Student: The target is a type II toxin-antitoxin system HicB family antitoxin from Peribacillus, possibly just one domain: MPIYQFYALIEPRDDSFFVKFPDIESCFTEGTTLSEAVNLAEETLGVYLSFCEDERAEIPKASPLNQMEVIQGTSLVLVQVNTDHFKGRT

The starting nanobody, numbered sequentially, is: QVQLQESGGGLVQAGGSLRLSCAASGSISSNNVMGWYRQAPGKQRELLASIFSNGPPIYADSVKDRFTISRDNAKNTVYLQINSLKPEDTAVYYCNSKQYHRHEPIDNYWGQGTQVTVSS

Folding the sequences together gives this model.
Amino acid sequence: MPIYQFYALIEPRDDSFFVKFPDIESCFTEGTTLSEAVNLAEETLGVYLSFCEDERAEIPKASPLNQMEVIQGTSLVLVQVNTDHFKGRT
Amino acid sequence: QVQLQESGGGLVQAGGSLRLSCAASGSISSNNVMGWYRQAPGKQRELLASIFSNGPPIYADSVKDRFTISRDNAKNTVYLQINSLKPEDTAVYYCNSKQYHRHEPIDNYWGQGTQVTVSS
């Protein structure tokens, strides 16, 4: 099933919102507003996972919520993507 | 449409370095993944490095201590610095752009390739 769920950590910065995925070191983005950052989190994750599927690369295992560190001043968001949506599949 | 033009290949002695360039033109989406591949005679094409619009590069384990991918967004150009070259690095090096689209098949663009030949 090409549906994935990963937690994103959103860190406010002076004039932006930085997004990283603790389980995926190479997957991060940044938005100028919180809304933009959340939207970019989904897009970035979807593209990353779609690329991994296309190249048959290993996809990291998603950690459950109880393994996530709570970091003051940041937001933890569960991001769901369906990689078929990035390849013309529904 | 995206057009990719590689340059920077050539003949180099073992231990040398080259910087490959890939100039991209046309409609490049924000959901774009640029990458470098190579294909040696009689071998399958292999992924060397990828760079995402919004993320750090990803490298194949075989080259991550010698190769560096980078991007100049103002020029729409991706570079591959290839150091400490060995004769086994001899191959045609290809630039690739994968364009991901919601609810449409991906577009997959290849350059024509640039030959890298490493003499011993």
């Amino acid at each position: 099933m090409p549906i994935y769920q990963f937690y994103a950590l959103i860190e406010p910065r002076d004039d932006s919102f930085f997004v990283k995925f603790p389980d995926i070191e190479s997957c991060f983005t940044e938005g100028t507003t919180l809304s933009e950052a959340v939207n970019l989190a989904e897009e970035t994750l979807g593209v990353y996972l779609s690329f991994c599927e296309d190249e048959r690369a290993e996809i990291p295992k998603a950690s459950p919520l109880n393994q996530m560190e709570v970091i003051q001043g940041t937001s933890l968001v569960l991001v769901q993507v369906n990689t078929d949506h990035f390849k013309g599949r529904t | 449409q995206v057009q990719l033009q590689e340059s920077g290949g050539g003949l180099v002695q073992a231990g040398g370095s080259l910087r490959l360039s890939c100039a991209a033109s046309g409609s490049i989406s924000s959901n774009n993944v640029m990458g470098w591949y190579r294909q040696a005679p009689g071998k399958q094409r292999e992924l060397l490095a990828s760079i995402f619009s919004n993320g750090p590069p990803i490298y194949a384990d075989s080259v991550k201590d010698r190769f560096t991918i980078s991007r100049d967004n103002a020029k729409n150009t991706v570079y591959l610095q290839i150091n400490s070259l060995k004769p086994e690095d001899t191959a045609v090096y290809y630039c690739n752009s994968k364009q991901y689209h919601r609810h449409e098949p991906i577009d997959n663009y290849w350059g024509q390739g640039t030959q890298v030949t490493v003499s011993s």

Tutor: Every structure and binding outcome here is a prediction, with no experimental measurement behind it.

Student: Which way does predicted affinity move with H103Y+P105Y+I106P?

Tutor: Sharply upward, the predictions say, so this becomes the reference, our best so far. In CDR3, Y103 keeps histidine's backbone hydrogen bond and packing with target H85 and also reaches T90. Y105 lies against target K87 and G88, which proline only grazed, while P106 contributes little contact. In CDR2, N54 and G55 gain hydrogen bonds to the target backbone. Broader aromatic surfaces may help, but the three substitutions share the credit.

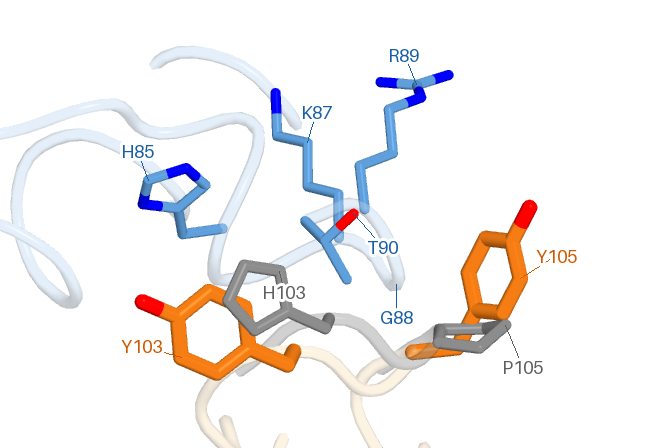
H103Y and P105Y near target H85, K87, G88 and T90, with old side chains gray, new ones orange and target residues blue. These views use one predicted model apiece and draw its polar contacts as dashes; the text goes by what most predictions agree on, which may be fewer bonds.

Student: Does K98R+E104G retain less computed affinity than that reference?

Tutor: No, it is predicted to hold more, and both substitutions carry forward. R98 preserves lysine's salt bridge to target E55 and its contact with F51. G104 keeps the backbone bond to target G88, which needs no side chain. Binder Y100 gains a bond to the target's F51 backbone, though Y103 leaves T90. These modest changes don't reveal which substitution helps.

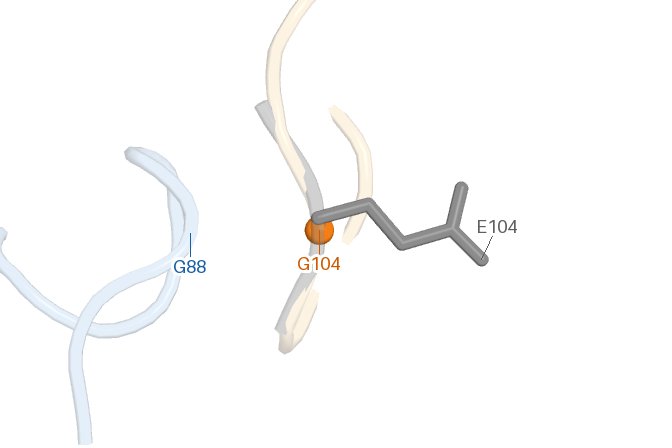
E104G beside target G88.

Student: Is V33R+I58W predicted to bind weaker or stronger?

Tutor: Much weaker in the prediction, and no reliable pose emerges. In the reference, V33 in CDR1 and I58 in CDR2 both touch target F51, with I58 also meeting Y48 and A57. A long charged chain and a bulky ring may fit this hydrophobic patch poorly.

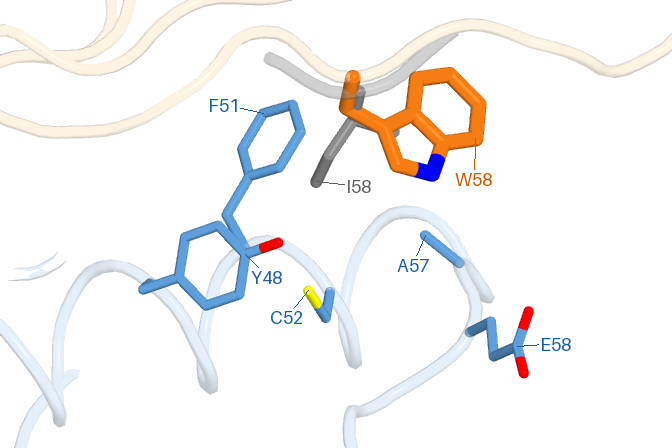
I58W overlaid on the earlier pose, near target Y48, F51 and A57.

Student: Is G55F+G104E expected to bind more tightly?

Tutor: No, less tightly in the prediction. F55 spreads over target I24, S26, C27, T44 and Y48 but loses glycine's backbone bond to S26. E104 still bonds to target G88. Meanwhile, framework residues Y37 and L47 lose their contacts with target E55 and F51, respectively, so new packing at one spot may cost fit elsewhere.

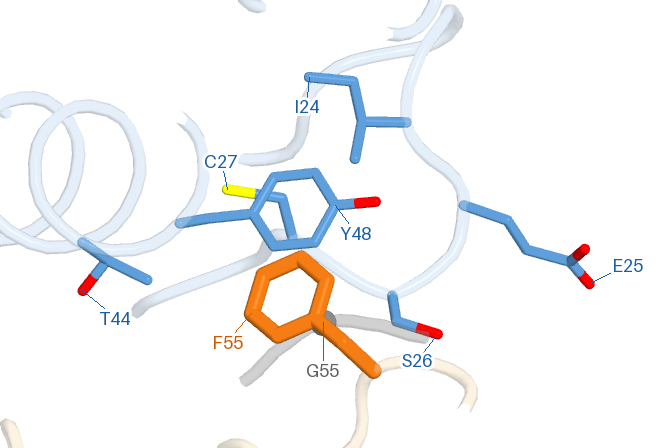
G55F among target I24, S26, C27, T44 and Y48.

Student: Would you keep G55R+Y100F or drop it?

Tutor: Drop it; predicted binding suffers badly, with no dependable pose. The reference's Y100 nestles against target V47, S50, F51 and F86 and hydrogen-bonds to D54 and the F51 backbone. Phenylalanine keeps the ring but lacks the hydroxyl. That could matter, as could crowding from arginine where G55 meets target S26.

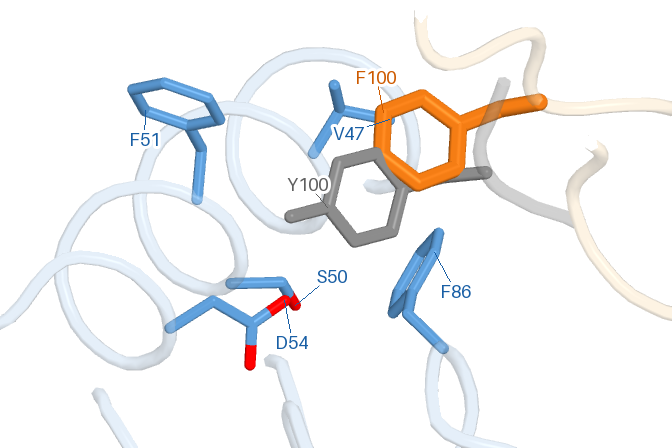
Y100F overlaid on the earlier pose, near target V47, S50, F51, D54 and F86.

Student: As modelled, does G55N+Y105L hold on as well as the reference?

Tutor: No, it is expected to hold less well. N55 replaces glycine's backbone bond with hydrogen bonds to the target backbone at S26 and F28, but binder F52 shifts from target Y48 and F51 toward T44 and V47. L105 touches target G88 without tyrosine's reach to K87. The lost aromatic packing may outweigh the new bonds.

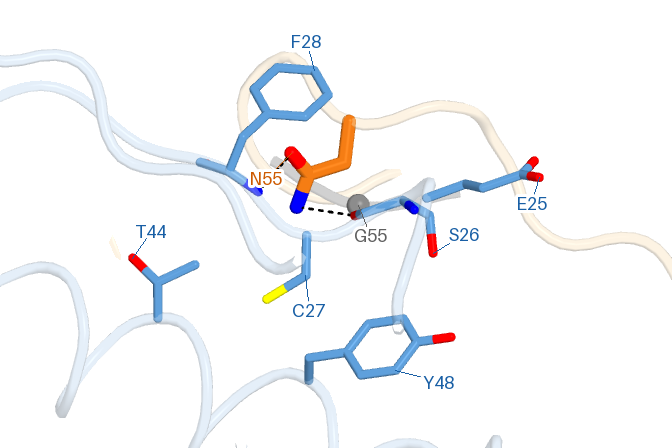
G55N near target S26, C27 and F28.

Student: Where does computed affinity go with V33S+P56H+Y100L?

Tutor: Steeply downward in the prediction, and the placement becomes uncertain. Serine offers target F51 less nonpolar surface than valine, histidine replaces a rigid proline resting on target I24, E25 and Y48, and leucine lacks Y100's ring and hydroxyl. Any of these could be responsible.

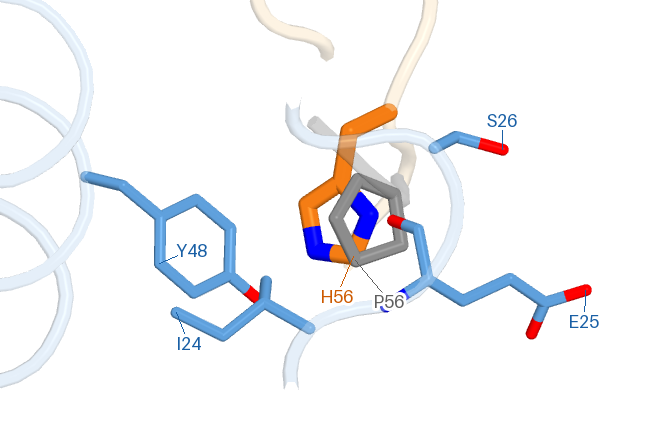
P56H overlaid on the earlier pose, near target I24, E25 and Y48.

Student: Does R98K+Q99T+Y105P retain less predicted affinity?

Tutor: Yes, far less, as modelled. K98 still pairs with target E55, and neither residue at binder position 99 makes steady contact. P105 only brushes target K87 and G88, and binder G55 loses its bond to S26. Losing tyrosine's packing is a plausible cause, though this candidate doesn't isolate it.

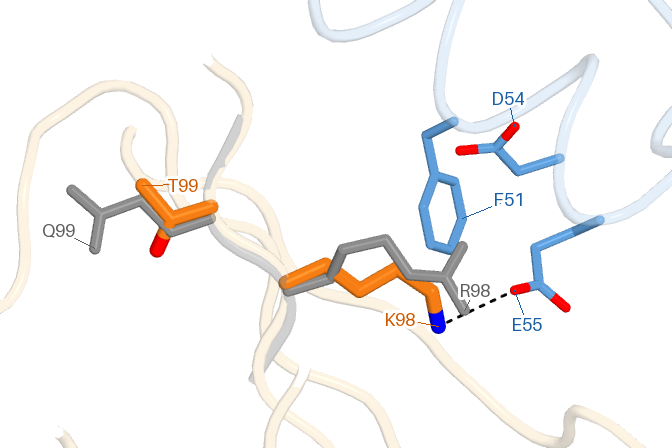
R98K and Q99T near target F51, D54 and E55.

Student: Would predicted binding be weaker or stronger with G55D+Y100M+G104L?

Tutor: Far weaker, as computed, with no trustworthy pose. Methionine cannot reproduce Y100's ring packing or its bond to target D54. Both glycines made backbone bonds, to target S26 and G88, which added side chains might disturb. Aspartate also brings negative charge near target E25.

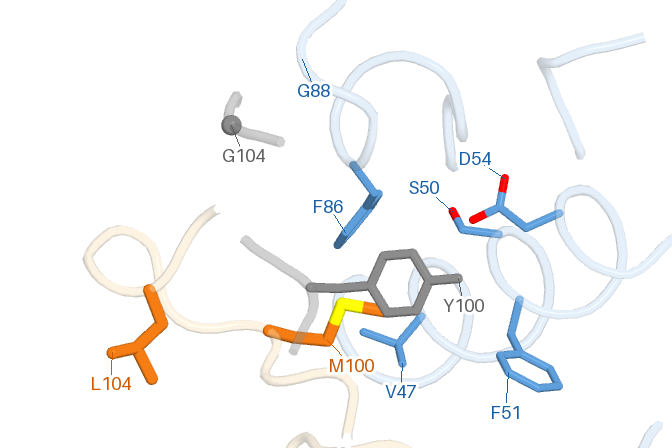
Y100M and G104L overlaid on the earlier pose, near target F51, D54, F86 and G88.

Student: Is P56L+Y103R expected to bind more tightly?

Tutor: No, it is predicted to bind much less tightly. L56 touches target S26 instead of I24, E25 and Y48, and neighbouring G55 loses its backbone bond. R103 keeps the backbone bond to target H85 but not tyrosine's packing there. Proline may be holding CDR2 in a useful shape.

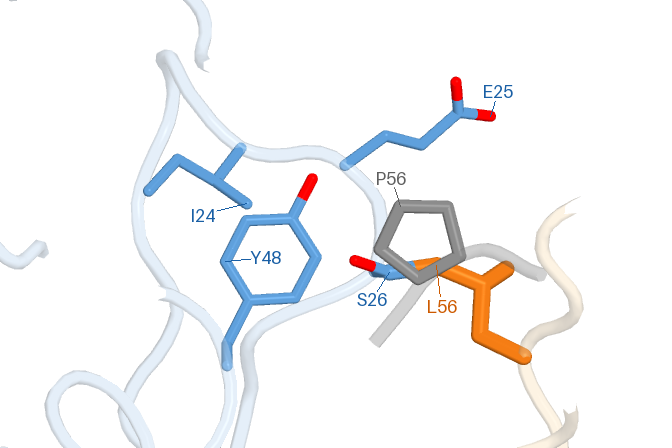
P56L near target I24, E25, S26 and Y48.

Student: Keep or drop S30R+N32S?

Tutor: Keep it; predicted binding improves, making this the new reference. Neither original CDR1 residue made steady contact. R30 now forms a salt bridge with target E43 and a hydrogen bond to T44, while S32 stays uninvolved. Binder R102 and G104 gain bonds to target N39 and H85, respectively. A long positive side chain reaching this acidic helix is the likeliest explanation, though it isn't tested alone.

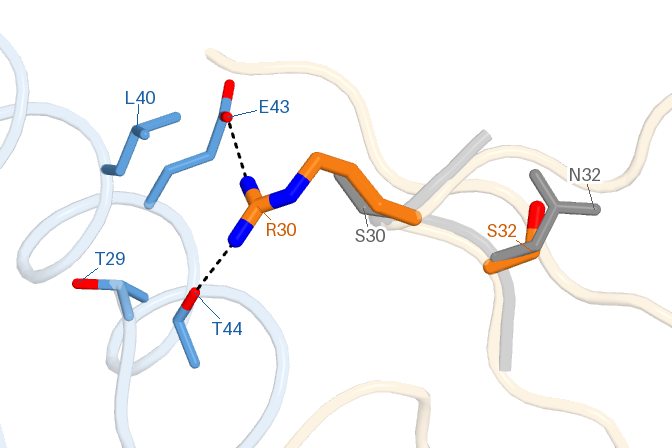
S30R and N32S near target E43 and T44.

Student: Is I58W+Y100L+Y103L expected to hold on as well?

Tutor: No, predicted binding falls greatly, and no convincing pose remains. Tryptophan may crowd the space I58 fills beside target Y48 and F51. The leucines remove the rings that lay against target F51, F86 and H85, along with Y100's hydroxyl.

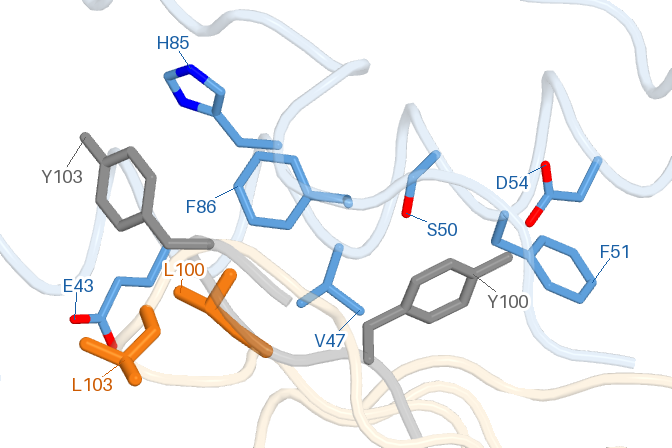
Y100L and Y103L near target F51, D54, H85 and F86.

Student: Which direction does N31E+P56K+I58L take predicted affinity?

Tutor: Strongly downward, as computed. Binder N31 hydrogen-bonded to target E43, whereas E31 puts a like charge beside it, probably causing repulsion. K56 moves from target E25 and Y48 to S26 and F28. L58 loses isoleucine's snug contact with target Y48, F51 and A57, suggesting that shape matters as well as hydrophobicity.

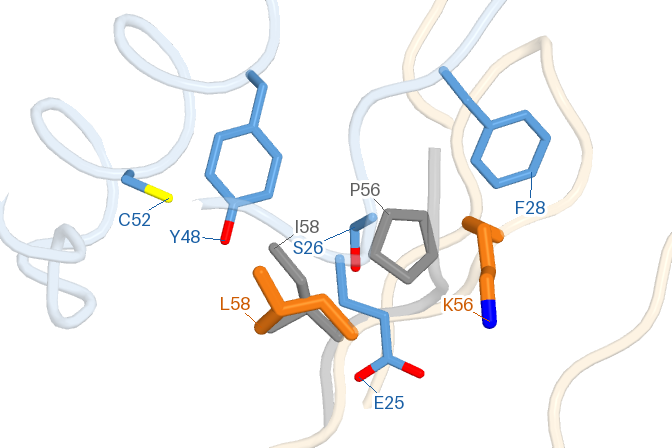
P56K and I58L near target E25, S26, F28 and Y48, with the old binder overlaid on the new pose.

Student: Does F52M+P56R retain less modelled affinity?

Tutor: Yes, much less is predicted. M52 keeps contact with target Y48 but trades F51 for V47. R56 gains a salt bridge to target E25 while leaving Y48, and binder R30 and G55 lose their bonds to the target. One new charge pair apparently cannot offset those losses.

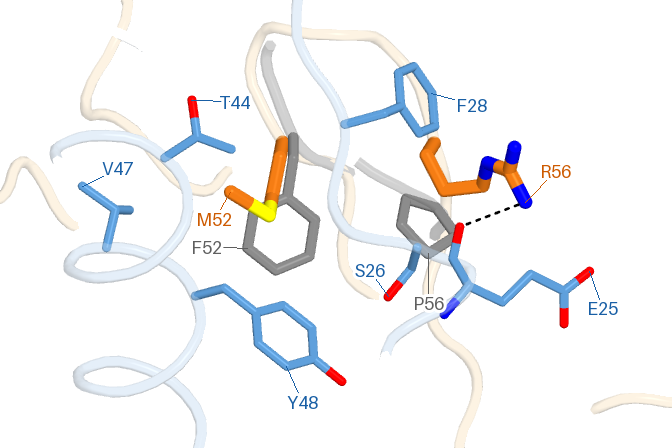
P56R and F52M near target E25, S26, V47 and Y48, with the old binder overlaid on the new pose.

Student: Is R30H+V33I predicted to bind weaker or stronger?

Tutor: Weaker, as modelled. Histidine, shorter and mostly neutral, loses arginine's bonds to target E43 and T44. I33 adds target V47 to valine's F51 contact, but binder G55 loses its backbone bond. This supports a role for R30 without clearing isoleucine.

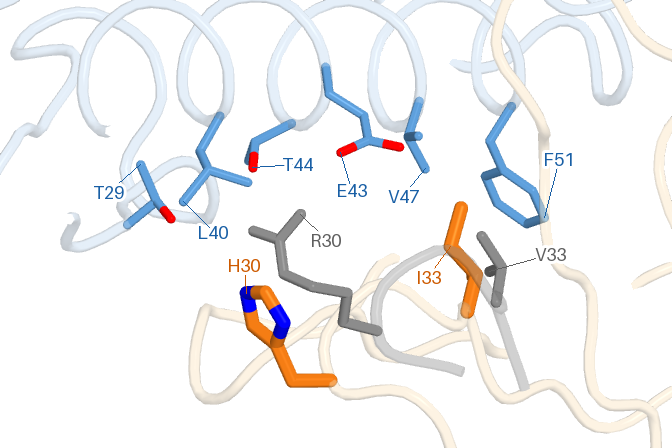
R30H and V33I near target E43, T44, V47 and F51.

Student: Is N31W+N54V expected to bind more tightly?

Tutor: No, far less tightly by prediction. W31 keeps a hydrogen bond to target E43 and adds packing on F86. V54 still touches target T44 but loses asparagine's bond to the F28 backbone, and binder R30 loses its bond to T44. Those polar links may matter, though the contacts don't fully explain so large a drop.

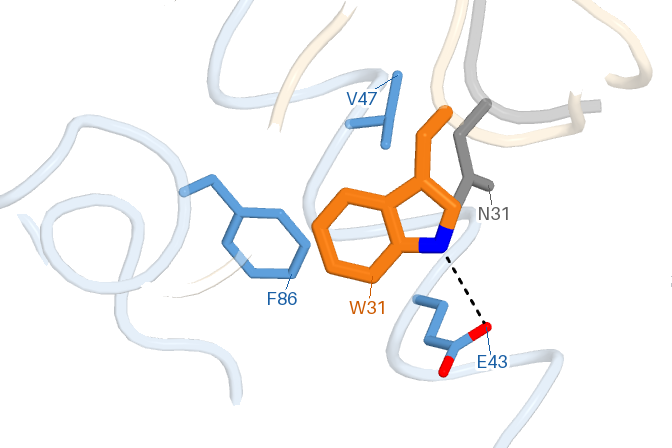
N31W near target E43, V47 and F86.

Student: Would you keep or drop F52A+Y100S+Y105N?

Tutor: Drop it; predicted binding suffers severely, without a credible pose. Three aromatic rings give way to small side chains, presumably stripping away packing against target Y48, F51, F86 and K87.

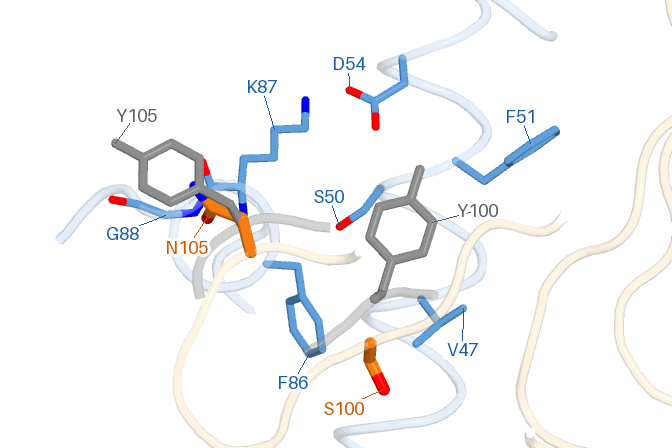
Y100S and Y105N overlaid on the earlier pose, near target F51, D54, F86, K87 and G88.

Student: Which design comes out best overall?

Tutor: The one carrying S30R+N32S+K98R+H103Y+E104G+P105Y+I106P, with a confidently modelled interface and far better predicted binding than the start: QVQLQESGGGLVQAGGSLRLSCAASGSISRNSVMGWYRQAPGKQRELLASIFSNGPPIYADSVKDRFTISRDNAKNTVYLQINSLKPEDTAVYYCNSRQYHRYGYPDNYWGQGTQVTVSS

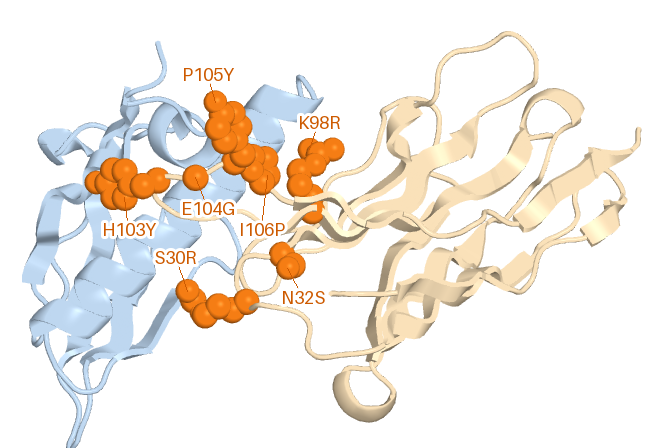
The whole final complex, with the target pale blue, the binder pale orange and side chains that differ from the start as orange spheres.

Student: What does this target want from a binder?

Tutor: The predictions favor hydrophobic cover over target V47, Y48 and F51, supplied by binder V33, F52, I58 and Y100. Around that patch, they favor positive or hydrogen-bonding partners for the target's acids: R30 and N31 for E43, R102 for E42, R98 and Y37 for E55, and Y100 for D54. At the edges, binder N54 and G55 bond to the backbone at target F28 and S26, supported by P56, while Y103, G104 and Y105 provide backbone bonds and aromatic packing along target H85 to G88.

Since substitutions always come in groups, individual preferences remain inferences. Still, every candidate replacing Y100, G55, P56 or I58 fares worse. The predictions argue against negative charge near target E43, extra bulk at binder positions 55 and 58, and trading away aromatic packing or backbone bonds for new contacts elsewhere.